# Design review: a nanobody against a DUF2250 protein

The target is a DUF2250 domain-containing protein from Thermodesulfobacteriota.

Target sequence: MSLGNITEVQRDIVLDIEQAGPDCAKFISRRLNLPLAEVMEELGELERLGWLKRVKGTFLMKKGLRRPKHMNHTYFELSREAKLLLRELRRKNRDL

Starting nanobody, numbered sequentially along the chain: QVQLQESGGGLVQAGGSLRLSCAVSGITVSELGMYWYRQAPGKQRELVAIIRTDGILNYADSAKGRFTISRDNTKNTVYLQMDNLKPEDTAVYYCNARHLIFQYWGQGTQVTVSS

A model of the two together, with the target as the first chain:
Amino acid sequence: MSLGNITEVQRDIVLDIEQAGPDCAKFISRRLNLPLAEVMEELGELERLGWLKRVKGTFLMKKGLRRPKHMNHTYFELSREAKLLLRELRRKNRDL
Amino acid sequence: QVQLQESGGGLVQAGGSLRLSCAVSGITVSELGMYWYRQAPGKQRELVAIIRTDGILNYADSAKGRFTISRDNTKNTVYLQMDNLKPEDTAVYYCNARHLIFQYWGQGTQVTVSS
């Protein structure tokens, strides 16, 4: 697992989830101004690559997001491996 | 060390134009994803436009058709051309650079559009 193995768009999605917490394609699409279908594809690819995992259950902790259903209930979070990698990279201060 | 310096803000009448500049030092601008954000008083900072390292452009709905992001590699500078400005475009505009997972921000430039 390394940053060089994912695209710039995929890195933006990873960073967005790191800062915003677990989230679904709809809100990521809005924040990054990317087409929803593209975000959905990239989330699936990031999951297959081991960067993301699906959040179990449909409950969100804030803002009364209590409408479980439909595609906006699939939330992704950083995997443990991704969190460890990002922490190590930030510990070095600079990647270059 | 990477540094960003915005310029080109100011007061303009509705319907007018401004060009914002973001001068980059410490790294070649072509290695960066470059973003423009804006923040009006009492509002959350919002994305305006993106130019990715491969040249792909992206615009928020509020900017489409009126704003153009571009990059000049010889001057190591990114621009935001803003045309047909409206009072609701009034905000502090920030450039943001991304290199891998690292982000860099300028100090912002004020844009004020009078009616």
């Amino acid at each position: 697992m390394s940053l060089g193995n994912i695209t710039e768009v995929q890195r933006d999605i990873v960073l967005d989830i790191e800062q915003a917490g677990p989230d679904c394609a709809k809100f990521i699409s809005r924040r990054l101004n990317l087409p929803l279908a593209e975000v959905m594809e990239e989330l699936g690819e990031l999951e297959r690559l081991g960067w993301l995992k699906r959040v179990k259950g449909t409950f969100l902790m804030k803002k009364g997001l209590r409408r479980p259903k439909h595609m906006n209930h699939t939330y992704f979070e950083l995997s443990r491996e991704a969190k460890l990698l990002l922490r190590e990279l930030r510990r070095k201060n600079r990647d270059l | 060390q990477v540094q960003l310096q915005e310029s080109g803000g100011g007061l303009v009448q509705a319907g007018g134009s401004l060009r914002l500049s973001c001068a980059v030092s410490g790294i070649t601008v072509s290695e960066l994803g470059m973003y423009w954000y804006r923040q009006a008083p009492g509002k959350q900072r919002e994305l305006v436009a993106i130019i990715r390292t491969d040249g792909i452009l992206n615009y928020a709905d509020s900017a489409k058709g009126r704003f153009t992001i571009s990059r000049d590699n010889t001057k190591n500078t990114v621009y935001l051309q803003m045309d047909n400005l409206k009072p609701e475009d009034t905000a502090v505009y920030y450039c943001n650079a991304r290199h891998l997972i690292f982000q860099y921000w300028g100090q912002g430039t004020q844009v004020t559009v009078s009616s």

None of these binders has been made or assayed, so all structures and effects on binding are predictions.

## Step 1: Asn58Arg

The binder's Asn58, in CDR2, rests against target Asn33 and hydrogen-bonds to its side chain and backbone. With Asn58Arg, the nanobody is expected to be a weaker binder, and the starting sequence remains the working design.

The variant has no reliable bound structure. Arginine is probably too long to reproduce asparagine's close polar contacts, and in this sequence it seems to gain too little in exchange.

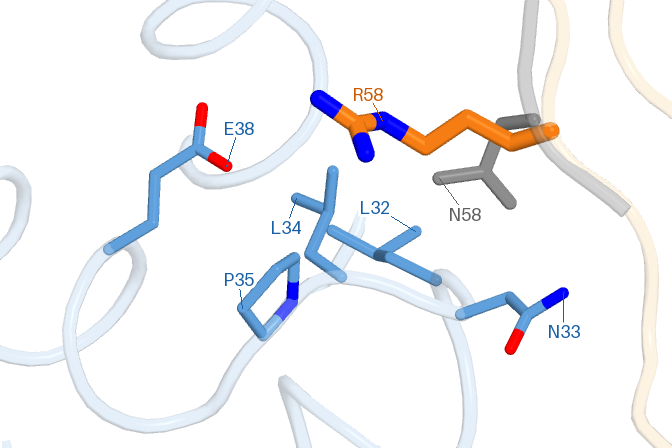
Asn58Arg, with the old side chain gray, the new one orange, and target residues, including Asn33, Leu34 and Glu38, blue. The close-ups each come from a single predicted structure, whose polar contacts are dashed; only those that persist from model to model count as bonds in the text.

## Step 2: Gly33Thr

Gly33Thr adds a branched side chain in the binder's CDR1, where glycine only grazes target Glu8. The result is far inferior by the score and is dropped.

How it docks is uncertain. Threonine may crowd its neighbours or disfavor a backbone shape that glycine adopts easily.

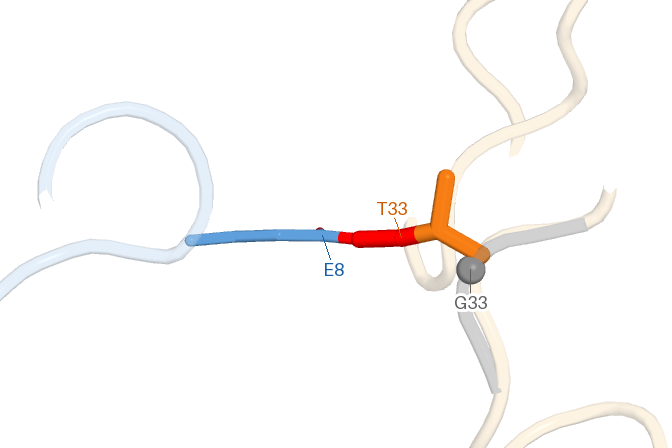
Gly33Thr beside target Glu8.

## Step 3: Arg52Met, Leu100Tyr and Gln103Lys

In CDR2, binder Arg52 lies against target Glu8 and Val9 and forms salt bridges with Glu8 and Asp12. In CDR3, Leu100 touches target Leu3, while Gln103 has no consistent partner. Replacing them with methionine, tyrosine and lysine is expected to give a much weaker binder, so none is kept.

No dependable complex emerges. Lost charge pairing at position 52 could contribute, but the effects cannot be separated.

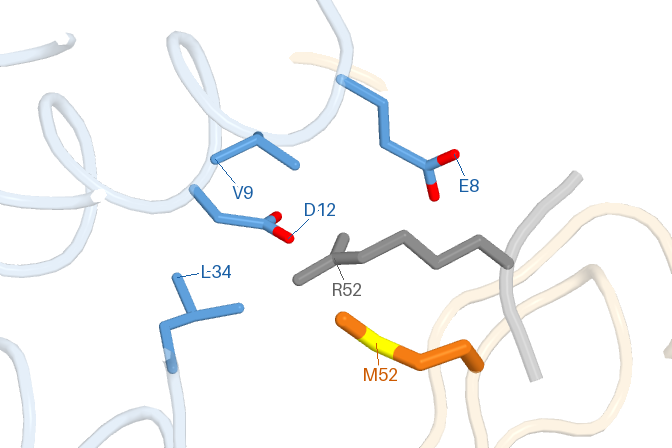
Arg52Met with target Glu8, Val9, Asp12 and Leu34.

## Step 4: Arg52Lys, Ile101Lys and Phe102Tyr

Arg52Lys shortens the binder side chain that pairs with target Glu8 and Asp12. The other substitutions fall in CDR3, where Ile101 nestles among target Leu3, Leu15, Leu86, Leu89 and Arg90, and Phe102 leans on target Leu89 and Asn93. By the score the combination is inferior, and the working design stands.

The new contacts are unresolved. Ile101Lys is a reasonable suspect, since burying a charge among leucines is costly, though it is not tried alone.

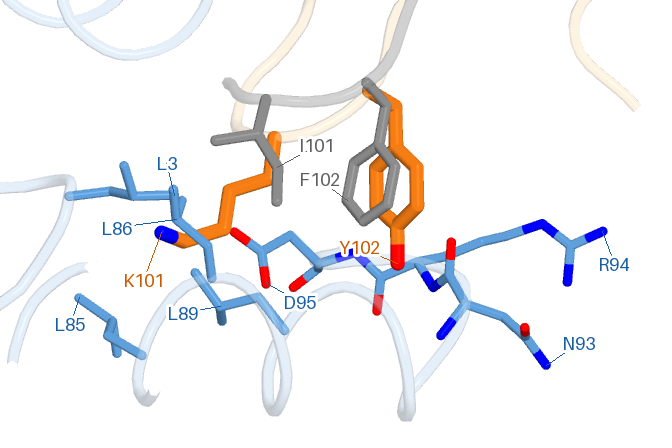
Ile101Lys and Phe102Tyr, overlaid on the working design's pose, near target Leu3, Leu86, Leu89 and Asn93.

## Step 5: Gly33Ala, Arg52Asn and Arg98His

This step adds a methyl group to binder Gly33, beside target Glu8, and replaces the arginines that pair with target Asp12: Arg52, which also reaches Glu8, and Arg98 in CDR3. A much weaker binder is expected, and the variant is set aside.

It cannot be placed on the target with confidence. The acidic patch may be left without suitable partners, and alanine may add strain of its own.

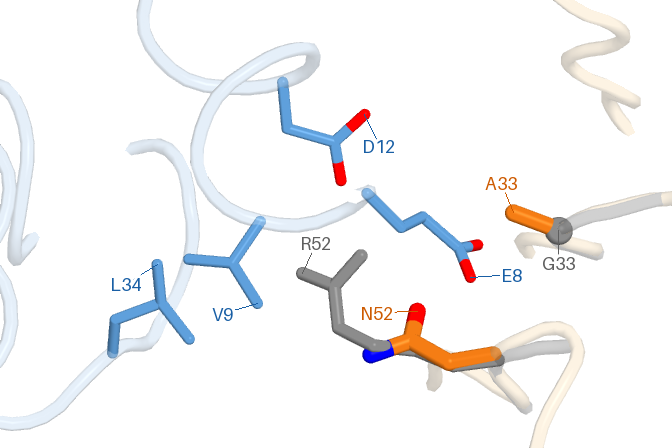
Arg52Asn and Gly33Ala, superimposed on the working design's pose, with target Glu8, Val9 and Asp12.

## Step 6: Ile101Tyr

Only binder Ile101 changes here, at its seat among the target's leucines and Arg90. Ile101Tyr is far inferior by the score, so isoleucine stays.

The prediction settles on no clear binding mode. A long aromatic side chain with a polar tip probably fits poorly in a site that accommodates a compact aliphatic one.

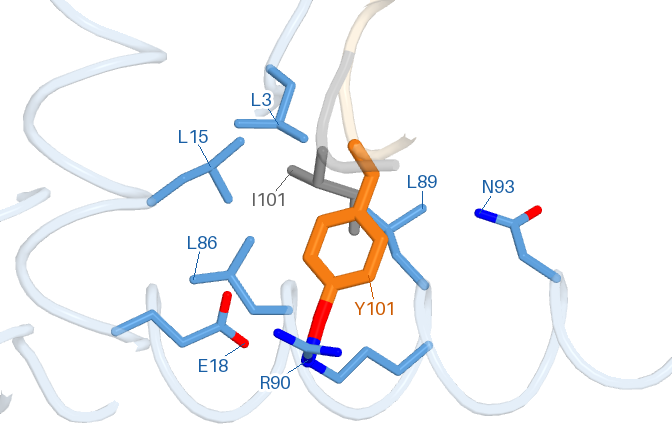
Ile101Tyr amid target Leu3, Leu15, Leu86, Leu89 and Arg90.

## Step 7: Arg52Tyr

Arg52Tyr puts a neutral ring where the binder's arginine covers target Glu8 and Val9 and pairs with the charges of Glu8 and Asp12. The variant is expected to be a stronger binder and becomes the working design.

Tyr52 keeps the packing on Glu8 and Val9 without the salt bridges. Elsewhere, binder Tyr35 now presses against target Asp12, and binder Asn58 gains a hydrogen bond to the backbone of target Leu32. A rigid ring may seat this surface better than flexible arginine, enough to outweigh the lost charge pairing.

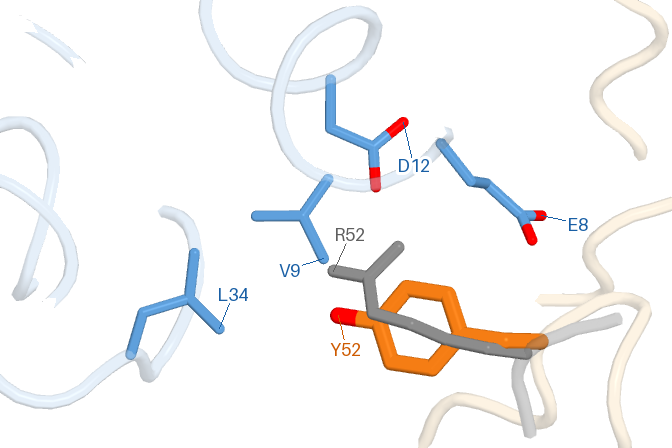
Arg52Tyr with target Glu8, Val9, Asp12 and Leu34.

## Step 8: Tyr35Phe, Asn58Asp and Tyr59Val

Binder Tyr35, in CDR1, touches and hydrogen-bonds to target Asp12. In CDR2, Asn58 hydrogen-bonds to target Leu32 and Asn33, and Tyr59 bonds to that same asparagine through its own backbone. Together the substitutions are far inferior by the score and are discarded.

There is no trustworthy structure to inspect. Phenylalanine lacks the hydroxyl that serves Asp12, and an aspartate side chain cannot donate hydrogen bonds as asparagine does. Either loss could matter.

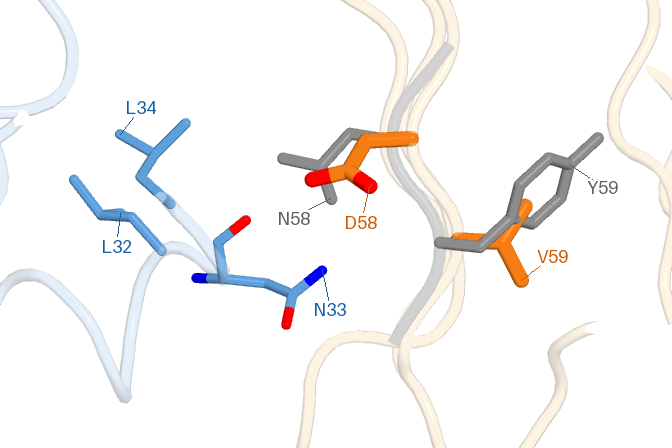
Asn58Asp and Tyr59Val, laid over the working design's pose, beside target Leu32, Asn33 and Leu34.

## Step 9: Leu100Glu

In the working design, Leu100 of CDR3 only brushes target Leu3, Arg11 and Leu15. Leu100Glu leaves the score about level, and leucine is retained.

Glu100 lies against target Leu3 and hydrogen-bonds to Arg11 through its own backbone, with no salt bridge. Neither contact needs the new charge, which suggests a tolerant position at the rim of the interface.

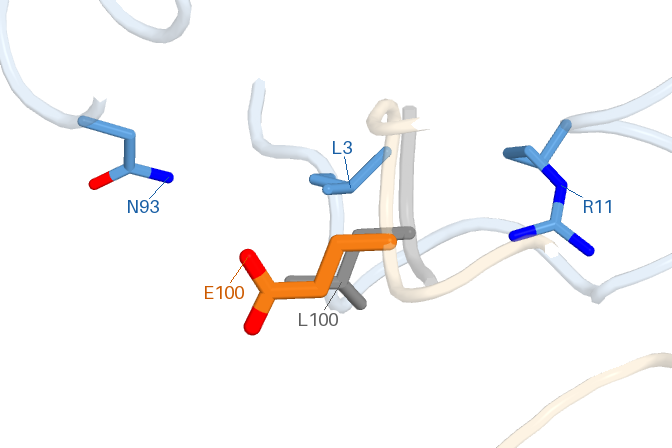
Leu100Glu with target Leu3, Arg11 and Asn93.

## Step 10: Tyr52Phe

Tyr52Phe removes the hydroxyl from the binder ring that covers target Glu8 and Val9. This version is expected to be a weaker binder and is not carried forward.

Phenylalanine covers the same residues, but binder Asn58 loses its bond to the backbone of target Leu32, and binder Ile101 loses contact with target Leu86. The hydroxyl may help set the nanobody's position, although it has no evident hydrogen bond to the target in the working design.

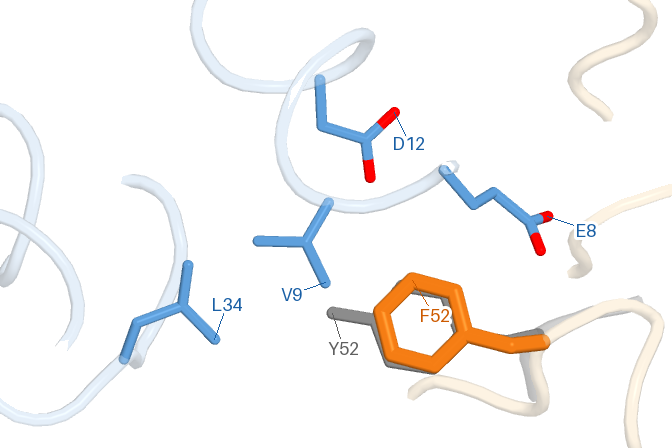
Tyr52Phe near target Glu8, Val9, Asp12 and Leu34.

## Step 11: Ile101Thr

Binder Ile101 fills the target's leucine cluster and, in this working design, also makes a backbone hydrogen bond to target Arg90. With threonine in its place the design is far inferior by the score, and the substitution is rejected.

The bound arrangement is uncertain. Threonine keeps the branching but is smaller and polar, so the site probably needs nonpolar bulk as well as a suitable shape.

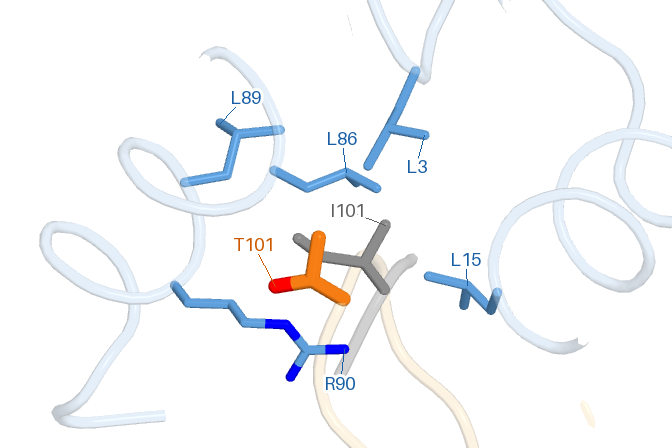
Ile101Thr among target Leu3, Leu15, Leu86, Leu89 and Arg90.

## Step 12: Asn58Ser, Leu100Ile and Phe102Pro

These substitutions affect the binder's Asn58, bonded to target Leu32 and Asn33; its Leu100, in light contact around target Leu3; and its Phe102, now resting on target Arg90 and Asn93. The prediction is for a much weaker binder, so the working design is unchanged.

No convincing complex is found. Proline removes an aromatic surface and could distort CDR3, while serine may fall short of the target loop. Neither explanation is isolated.

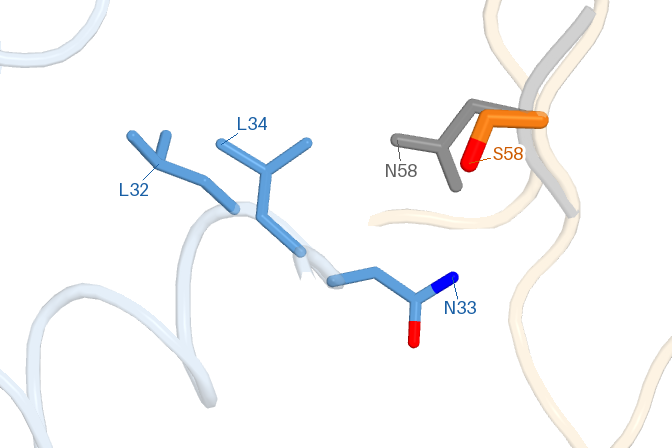
Asn58Ser, overlaid on the working design's pose, with target Leu32, Asn33 and Leu34.

## Step 13: Gly33Ala

Gly33Ala now comes alone, at the CDR1 position that skims target Glu8. The variant is far inferior by the score, and glycine is kept.

Alanine hardly contacts Glu8 either. However, binder Asp54 now sits near that like-charged residue, and binder Ile101 parts from target Leu86. Together with step 2, this suggests that even a small side chain shifts the loop or the docking, though these modest contact changes do not fully explain so large a loss.

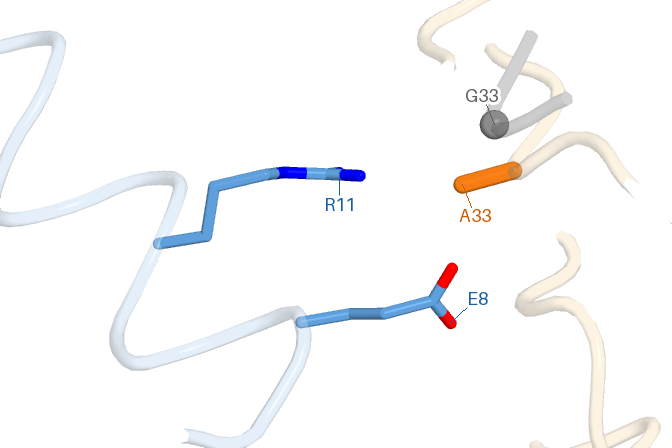
Gly33Ala beside target Glu8 and Arg11.

## Step 14: Thr53Glu, Arg98Val and Gln103Glu

Binder Thr53, in CDR2, holds target Glu8 through packing and through side-chain and backbone hydrogen bonds. In CDR3, Arg98 pairs with target Asp12, and Gln103 lightly touches target Leu15 and Gln19. The substituted nanobody is expected to be a far weaker binder and goes no further.

Its contacts cannot be read reliably. Each substitution makes the binder more negative, so repulsion from the target's Glu8 and Asp12 is plausible, as is the loss of threonine's close fit.

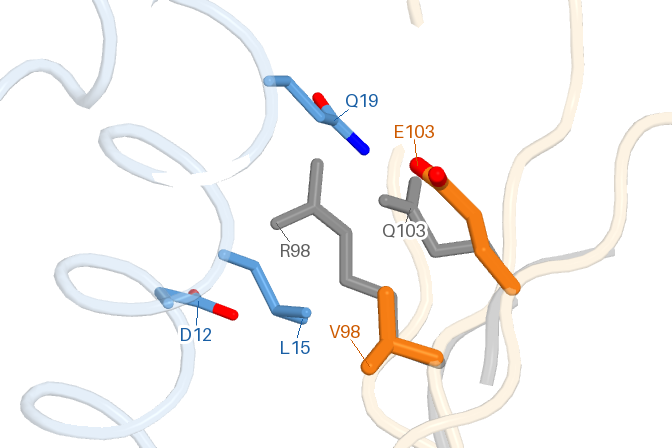
Arg98Val and Gln103Glu, superimposed on the working design's pose, with target Asp12, Leu15 and Gln19.

## Step 15: Tyr52His, Thr53Lys and Tyr59Thr

All of these sites lie in CDR2: Tyr52 covers target Glu8 and Val9, Thr53 bonds to Glu8, and the Tyr59 backbone bonds to target Asn33. By the score, the variant is far inferior to the working design, which remains in place.

The docking is again unclear. A smaller ring and the loss of threonine's hydroxyl may undo the fit around Glu8, despite lysine's complementary charge.

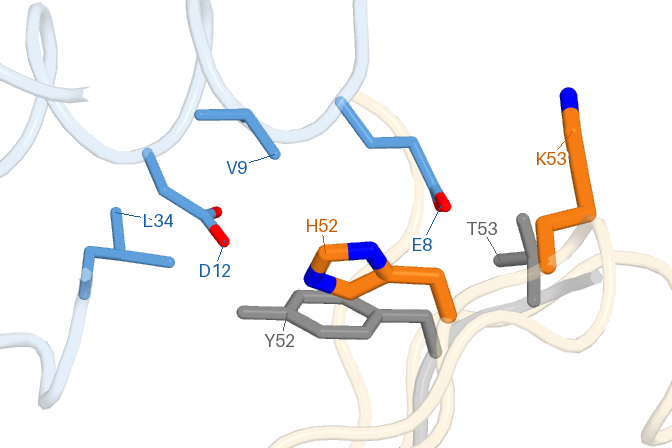
Tyr52His and Thr53Lys with target Glu8, Val9, Asp12 and Leu34.

## Step 16: Tyr52Lys

Tyr52Lys exchanges the binder's ring over target Glu8 and Val9 for a flexible, positive side chain. A much weaker binder is expected, so tyrosine stays.

Lys52 touches target Glu8 and forms a salt bridge with Asp12, but the Val9 contact disappears, as does the bond from binder Asn58 to the backbone of target Leu32. Broad packing appears to be worth more here than a salt bridge.

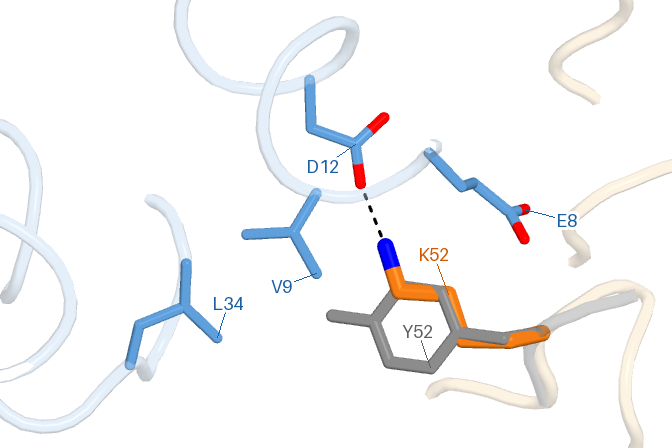
Tyr52Lys near target Glu8, Val9, Asp12 and Leu34.

## Step 17: Asn58Arg, Arg98Leu and Phe102Tyr

The binder residues replaced are Asn58, hydrogen-bonded to target Leu32 and Asn33; Arg98, paired with target Asp12; and Phe102, lying on target Arg90 and Asn93. The combination is superior by the score and becomes the working design.

Arg58 lies along target Leu34 and forms a salt bridge with Glu38. Leu98 meets target Arg11 and Leu15. Tyr102 contacts target Leu89 and Asn93 and hydrogen-bonds to the Leu89 backbone. Binder Tyr52 also gains a hydrogen bond to target Asp12, perhaps compensating for the departed Arg98. On the other side, binder Asp54 approaches the like charge of target Glu8, and Ile101 loses its backbone bond to target Arg90.

No single substitution can take the credit. Asn58Arg is unfavorable alone in step 1, so its value probably depends on Tyr52 or the accompanying changes, unless they simply outweigh its cost.

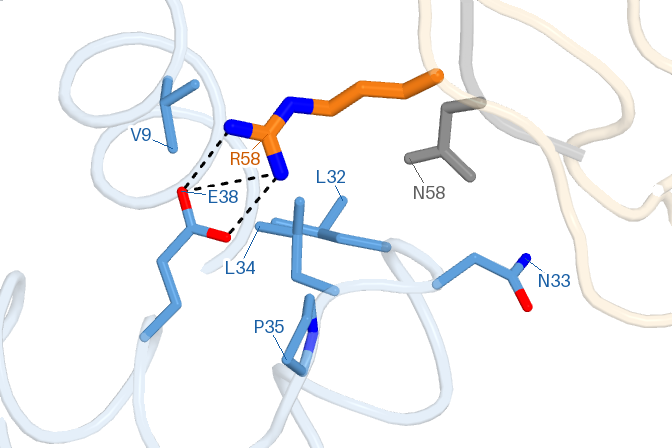
Asn58Arg with target Leu32, Asn33, Leu34 and Glu38.

## The resulting design

The best design comes from step 17 and carries Arg52Tyr, Asn58Arg, Arg98Leu and Phe102Tyr. It is expected to be a much stronger binder than the starting nanobody, and its interface is modelled with moderate confidence.

Final sequence: QVQLQESGGGLVQAGGSLRLSCAVSGITVSELGMYWYRQAPGKQRELVAIIYTDGILRYADSAKGRFTISRDNTKNTVYLQMDNLKPEDTAVYYCNALHLIYQYWGQGTQVTVSS

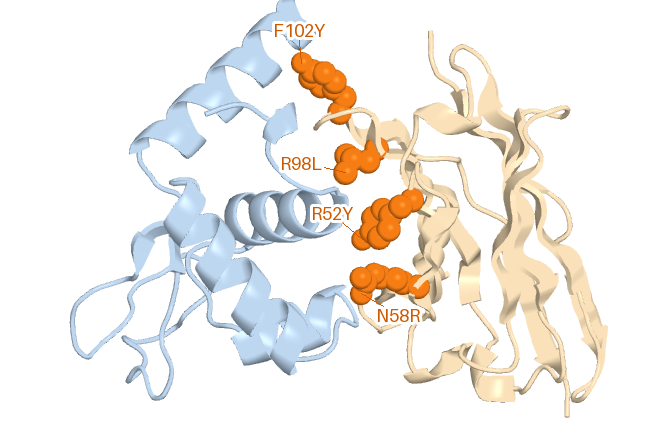
The whole complex, with the target pale blue, the binder pale orange, and side chains that differ from the start as orange spheres.

## What this target wants from a binder

At the target patch formed by Leu3, Leu15, Leu86 and Leu89, the predictions favor a compact, nonpolar isoleucine at binder position 101. Both bulky tyrosine and small, polar threonine are strongly disfavored. Neighbouring position 100 is more forgiving and accepts leucine or glutamate.

Around target Glu8, Val9 and Asp12, they favor packing and neutral hydrogen-bond donors over simple charge matching. Tyrosine is preferred at binder position 52 to arginine, phenylalanine or lysine. Binder Tyr35 and Thr53 supply hydrogen bonds worth preserving, although neither is varied alone. Binder position 33 is best left as glycine, and added negative charge near this patch looks risky.

The predictions also favor binder Arg58 reaching target Glu38, Leu98 against target Arg11 and Leu15, and Tyr102 bonding to the backbone of target Leu89. These are supported only as a set alongside Tyr52, so avoid assuming that any one of them will help on its own.